Q: The target is a carboxypeptidase regulatory-like domain-containing protein from Actinomycetes, with this sequence: MVLCADGIPEFPSGTLEYIHSGTITGTYDPASTPVFMAVVAYSNEPGTDDWYPAAWDTEHGTAKVLYGAGSALGTLDEGMYDVWVKPVTANEAPLIKSGPIRIT

The starting design is an 89-residue minibinder: LHFLAPMDKPLSNAIISKFNNAFMEFVEENFSEEDLKSFAAFQKEQIRIIESAKTSKEFLEKMYELMAREYPNLVPKFIDFLKEFVKQQ

How does it sit on the target?

A: It makes contact through two helices. On helix 1, Asn13, Ala14, Ile16, Ser17 and Lys18 follow the target loop from Pro30 to Pro34. Farther along, binder Asn21 reaches target Trp56, and binder Met24 and Glu28 meet target Tyr18. Helix 2 runs from Leu36, beside target Leu16 and Leu66, across the target loop bearing Tyr52 and Pro53, to Ile50, beside target Phe36. However plausible, all the structures and binding effects here are computed, not measured.

Q: With that design as the template, what do Ala14 to Phe and Ile16 to Arg do together?

A: They bring a large predicted loss. In the template, these helix 1 residues rest against target Ser32 and Pro34, respectively. The mutant cannot be placed reliably, so its contacts are unknown. A bulky ring may crowd the loop, or a charge may suit the nonpolar proline poorly, but the effects cannot be separated.

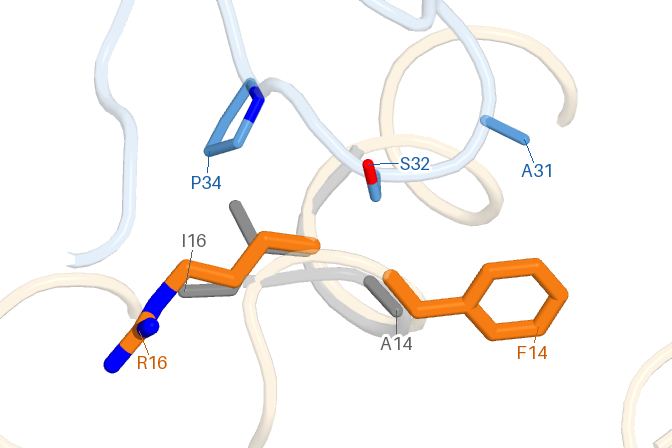
Ala14 to Phe and Ile16 to Arg near target Ala31, Ser32 and Pro34, with old side chains gray, new ones orange and target residues blue. Throughout, dashed lines are the polar contacts of just the one model drawn; the text goes by what most predictions agree on, which may be fewer bonds.

Q: What about Ile16 to Phe with Asn20 to Asp?

A: The predicted loss is again large. Binder Ile16 normally touches target Pro34, while binder Asn20 only grazes target Pro53 and Ala54. No dependable arrangement emerges for the mutant. The ring may fit worse than isoleucine, and aspartate may resist losing water beside nonpolar residues.

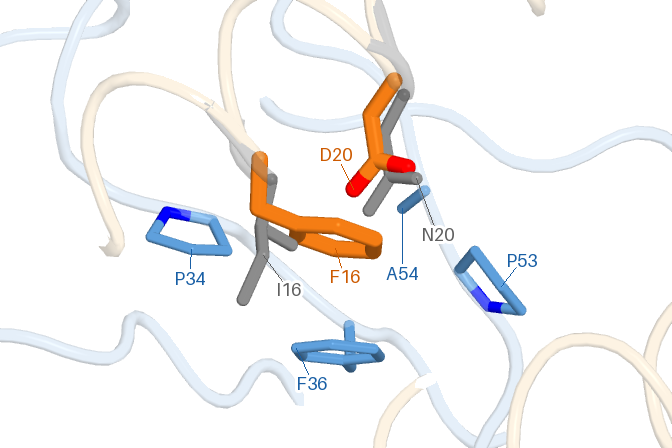
Ile16 to Phe and Asn20 to Asp, overlaid on the template's pose, with target Pro34, Phe36, Pro53 and Ala54.

Q: How does Leu36 to Met fare, on helix 2?

A: Predicted binding is essentially unchanged, and the template stays. Leucine touches target Leu16, Leu66 and Gly70, whereas the flexible methionine lies against Gly70 and Ser71. Binder Met24 also loses target Ala55, and binder Ile47 loses target Tyr52. The contacts alone do not explain why this comes out even.

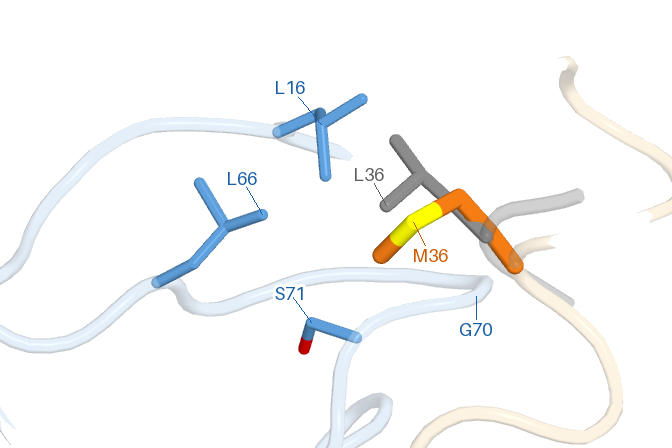
Leu36 to Met among target Leu16, Leu66, Gly70 and Ser71.

Q: And a mutant combining Asn21 to Arg, Lys44 to Phe and Ile50 to Ala?

A: That gives a large predicted loss. In the template, Asn21 hydrogen-bonds to the backbone of target Trp56, Lys44 does so with target Asp49 and Trp51, and Ile50 leans on target Phe36. The mutant's placement is uncertain. It plausibly gives up both polar anchoring and hydrophobic contact, though no single substitution can be blamed.

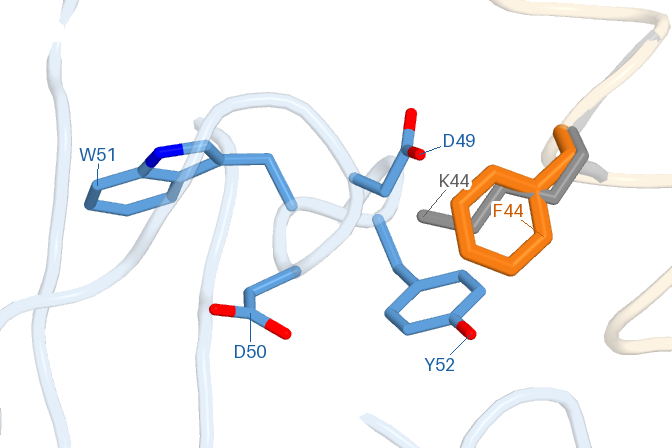
Lys44 to Phe, overlaid on the template's pose, with target Asp49, Asp50, Trp51 and Tyr52.

Q: What does Lys44 to Met do alone?

A: It produces a predicted loss. Lysine lies along target Tyr52 while bonding to the backbone of that loop. Methionine has a similarly long, unbranched shape but cannot donate hydrogen bonds. That suggests the amino group matters, although there is no trustworthy mutant complex to confirm it.

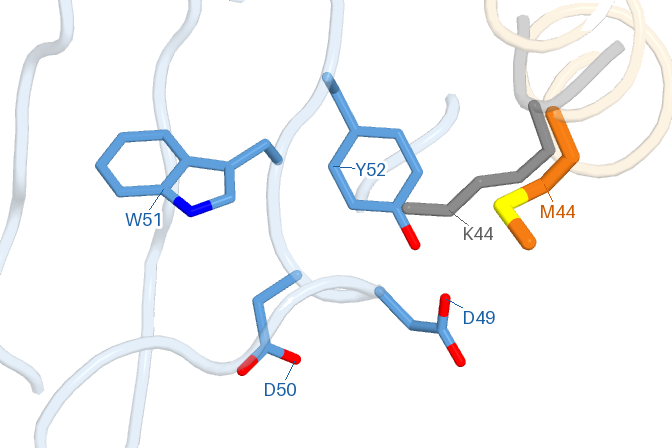
Lys44 to Met beside the target loop from Asp49 to Tyr52.

Q: What happens with Asn20 to Phe?

A: A large loss is predicted. The binder's asparagine only brushes target Pro53 and Ala54, and with phenylalanine the binding geometry is unresolved. Perhaps the gap is too narrow for a ring, since light contact need not mean spare room.

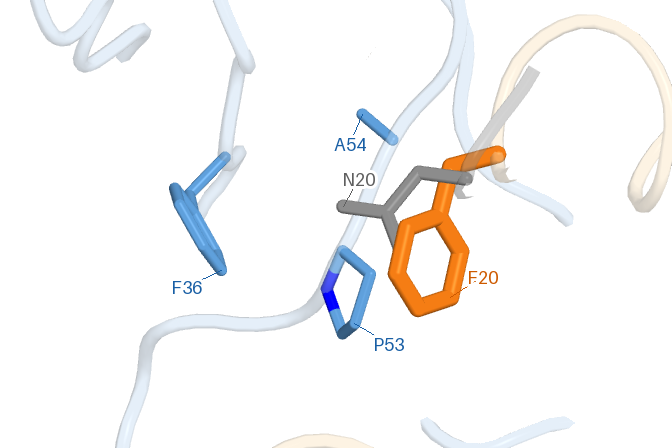
Asn20 to Phe near target Phe36, Pro53 and Ala54.

Q: How about Asn13 to Ile, Leu36 to Thr and Lys44 to Arg?

A: Together they cause a large predicted loss. The original residues meet target Pro34, the Leu16 and Leu66 patch, and the Asp49 to Tyr52 loop, respectively, but their replacements cannot be located with confidence. Threonine may cover the leucines poorly, and arginine may keep lysine's charge without matching its bonding geometry. The individual contributions are unknown.

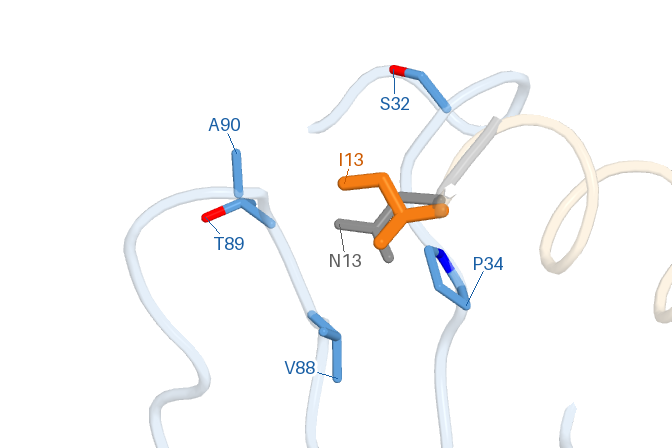
Asn13 to Ile with target Ser32, Pro34, Val88, Thr89 and Ala90.

Q: What comes of Gln46 to Gly?

A: The result is a predicted loss. Binder Gln46 rests on target Pro53, and the mutant has no well-defined position on the target. Glycine removes the side chain and tends to loosen helices, either of which could contribute.

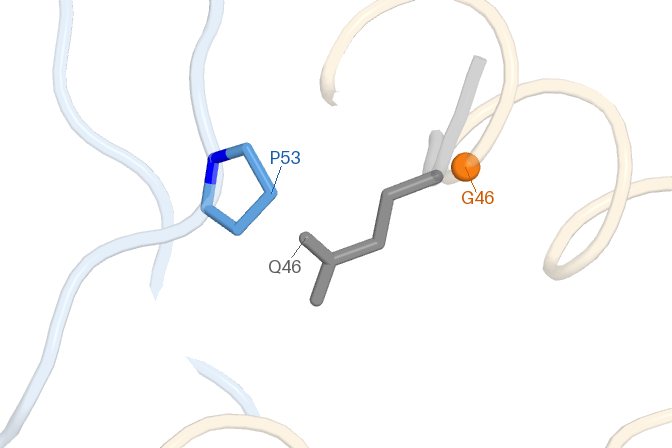
Gln46 to Gly beside target Pro53.

Q: And Ser17 to Arg, on helix 1?

A: This substitution carries a large predicted loss. The serine nestles against target Ser32, Thr33 and Pro34 and hydrogen-bonds to the backbone of Pro30 and Thr33. Arginine is probably far too long for a niche that suits a small hydroxyl, though its own contacts remain uncertain.

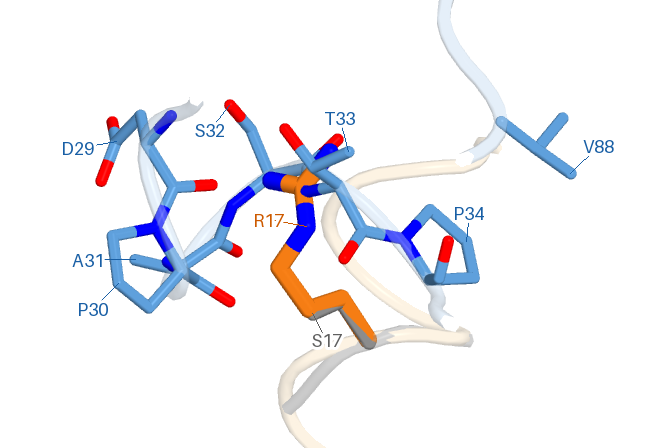
Ser17 to Arg, overlaid on the template's pose, with target Asp29 through Pro34 and Val88.

Q: What if Lys44 to Val is paired with Gln46 to Met?

A: The pair shows a predicted loss, with no reliable bound structure. Valine cannot reproduce lysine's hydrogen bonds to target Asp49 and Trp51, an explanation consistent with Lys44 to Met. Whether binder Met46 preserves the contact with target Pro53 is unknown.

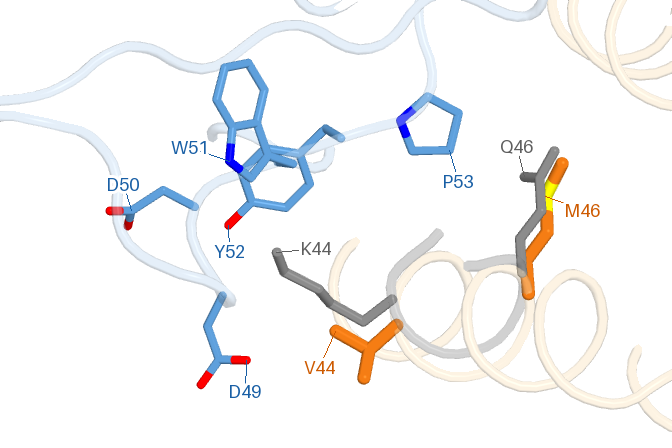
Lys44 to Val and Gln46 to Met along target Asp49 through Pro53.

Q: What do Ala14 to Ser, Leu36 to Phe and Gln43 to Leu do?

A: They yield a large predicted gain, and this mutant becomes the template. Binder Ser14 keeps the contact with target Ser32 and adds a hydrogen bond to the backbone of target Ala31. Binder Phe36 still covers target Leu16 and Leu66, and trades Gly70 for Ser71, with which it forms a hydrogen bond between backbones. Binder Leu43 retains target Pro53 and Ala72 and adds Tyr52. Elsewhere, binder Met24 gains target Val65 and Leu66.

A small hydroxyl seems suited to the exposed loop backbone, and the hydrophobic side chains to the nonpolar surfaces under helix 2. The credit, however, belongs to the three substitutions as a set.

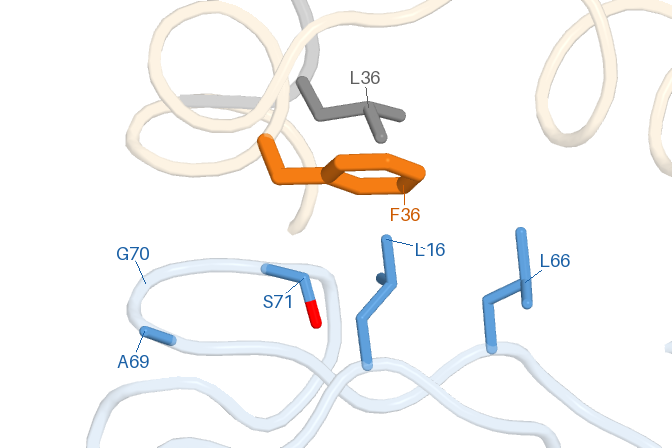
Leu36 to Phe with target Leu16, Leu66, Ala69, Gly70 and Ser71.

Q: On this template, what is the effect of Gln46 to His?

A: It leads to a large predicted loss. Glutamine lies against target Pro53, while the histidine mutant cannot be confidently positioned. A rigid ring may be harder to accommodate in this particular setting, but the contacts do not establish a cause.

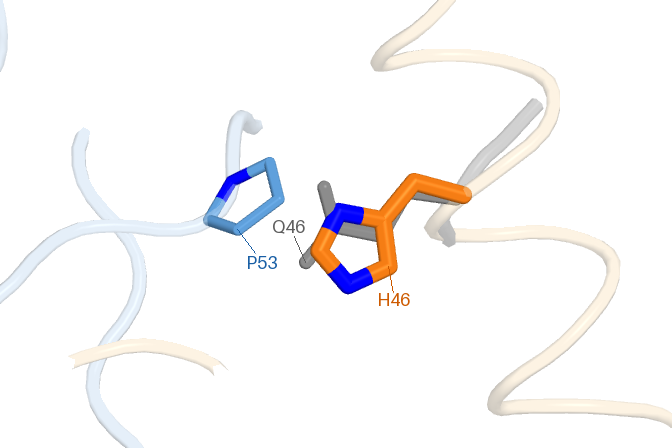
Gln46 to His next to target Pro53.

Q: And Gln46 to His together with Phe39 to Tyr and Glu70 to Met?

A: Predicted binding stays about level, so the template is retained. Binder His46 touches target Pro53 as glutamine does. Binder Tyr39 keeps phenylalanine's contact with target Ser71 and adds Ala72, while position 70, on helix 3, makes no lasting contact either way. One or both companion substitutions apparently offset the histidine's cost.

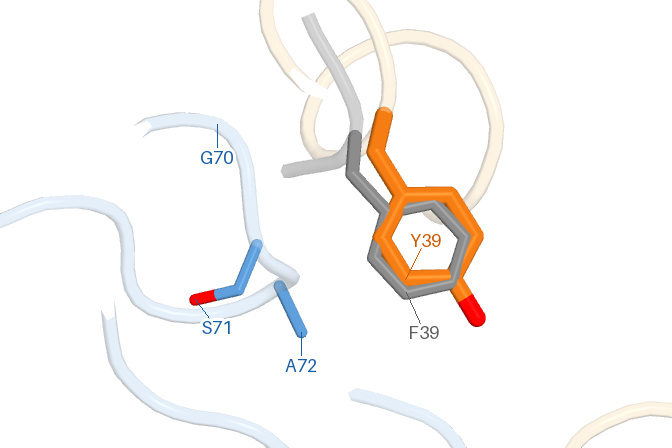
Phe39 to Tyr beside target Gly70, Ser71 and Ala72.

Q: How does Leu43 to Ile compare?

A: It comes out as a large predicted loss. Leucine fits among target Tyr52, Pro53 and Ala72, whereas the mutant finds no convincing placement. Isoleucine is the same size but branches closer to the backbone, so shape probably matters here beyond hydrophobicity.

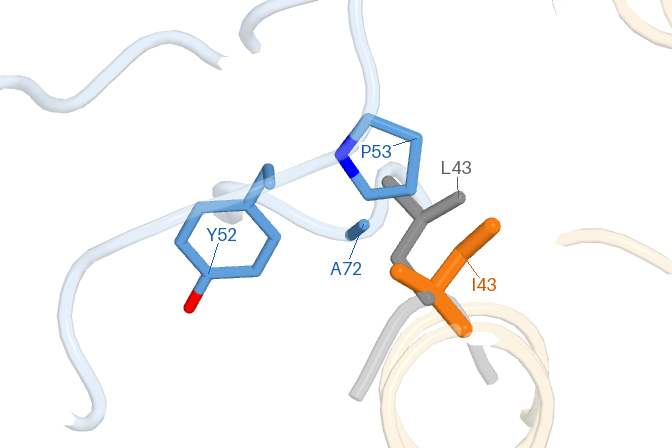
Leu43 to Ile among target Tyr52, Pro53 and Ala72.

Q: What about Asn13 to Leu with Gln46 to His?

A: For that pair the predicted loss is large. Binder Leu13 keeps target Pro34 and adds Thr89 and Ala90, and binder His46 still meets target Pro53. Farther away, binder Met24 loses target Val65 and Leu66, and binder Phe36 loses target Leu16. Histidine is the likelier cause, given its effect alone, so this says little about leucine itself.

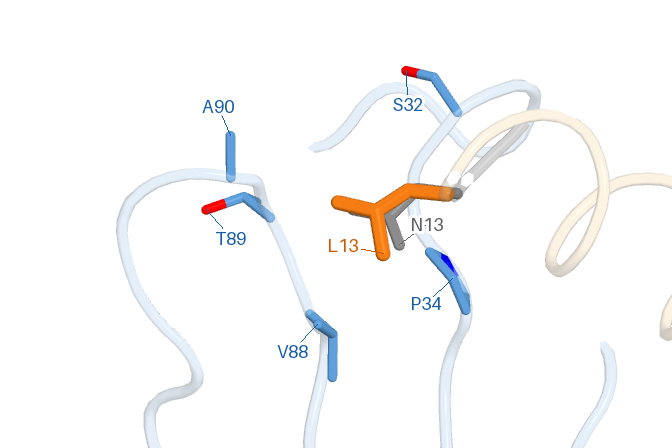
Asn13 to Leu near target Ser32, Pro34, Val88, Thr89 and Ala90.

Q: What follows from Asn13 to His and Lys77 to Arg?

A: There is a predicted gain, and both substitutions enter the template. Binder His13 holds asparagine's contact with target Pro34 and extends to Thr89, although binder Met24 loses target Ala54. Position 77, on helix 4, has no persistent target contact before or after. Bridging two target loops from position 13 is a plausible reason, but a contribution from Arg77 cannot be excluded.

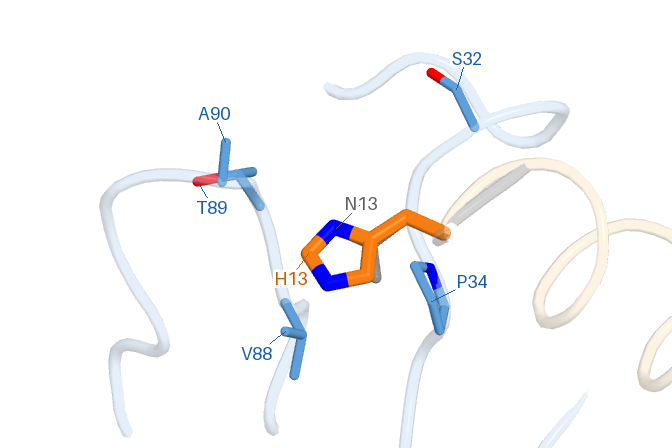
Asn13 to His with target Ser32, Pro34, Val88, Thr89 and Ala90.

Q: What does Lys18 to Ile do, on helix 1?

A: It brings a predicted loss, so lysine stays. Either side chain touches target Ala31, but the mutant lacks the hydrogen bonds from binder Ser14 and Asn21 to the backbone of target Ala31 and Pro30, respectively. The branched isoleucine may shift how helix 1 meets the loop.

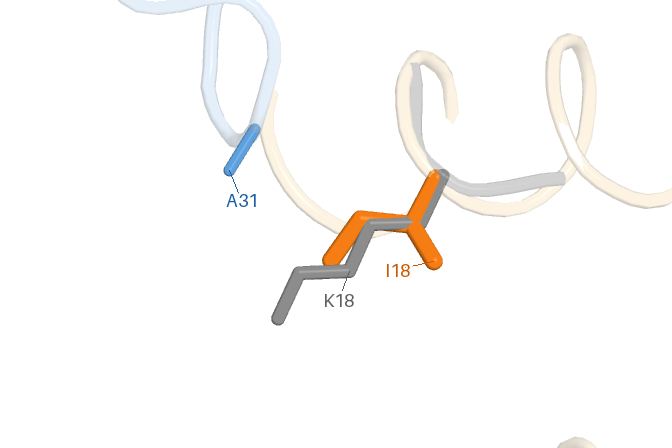
Lys18 to Ile beside target Ala31.

Q: And His13 to Leu?

A: This gives a predicted gain and is carried forward. Leucine keeps target Pro34 and Thr89 and also reaches Val88. Meanwhile, binder Leu43 picks up target Ala72 relative to the histidine template, and binder Ala40 loses target Tyr52. An aliphatic side chain probably matches the proline and valine better than a polar ring does. This also supports the idea that Gln46 to His drives the predicted loss when paired with Asn13 to Leu.

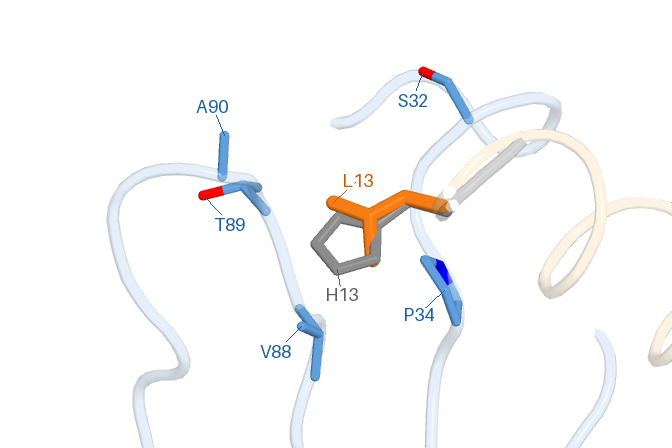
His13 to Leu among target Ser32, Pro34, Val88, Thr89 and Ala90.

Q: Which design is best overall, and how does it compare with the start?

A: The best is that last mutant, which carries Asn13 to Leu, Ala14 to Ser, Leu36 to Phe, Gln43 to Leu and Lys77 to Arg. It shows a large predicted gain over the start, with a confidently modelled interface. Its sequence is: LHFLAPMDKPLSLSIISKFNNAFMEFVEENFSEEDFKSFAAFLKEQIRIIESAKTSKEFLEKMYELMAREYPNLVPRFIDFLKEFVKQQ

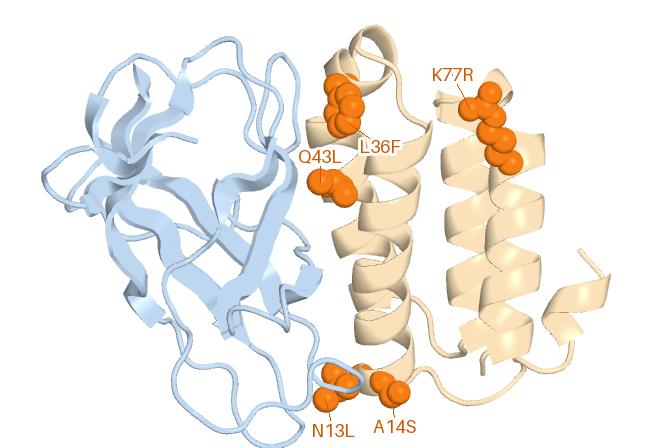
The whole final complex, with the target pale blue, the binder pale orange and side chains that differ from the start as orange spheres.

Q: What does this target want from a binder?

A: The predictions favor hydrogen bonds to the target's backbone, flanked by well-shaped hydrophobic contacts. On helix 1, that means small hydroxyls at Ser14 and Ser17, an amide at Asn21, Lys18 retained, and nonpolar Leu13, Ile16 and Met24. On helix 2, they favor Phe36 over the target's leucines, Leu43 against target Tyr52 and Pro53, and Lys44 as a hydrogen-bond donor, with Ile47 and Ile50 covering target Phe36. The predicted gain from binder Ser14, Phe36 and Leu43 is shown only jointly.

They disfavor bulk at binder positions 17 and 20, isoleucine at 18 or 43, and removal of the amino group at 44. Glutamine is the safest choice at 46, where glycine is predicted to cost binding and histidine is tolerated only alongside Tyr39 and Met70.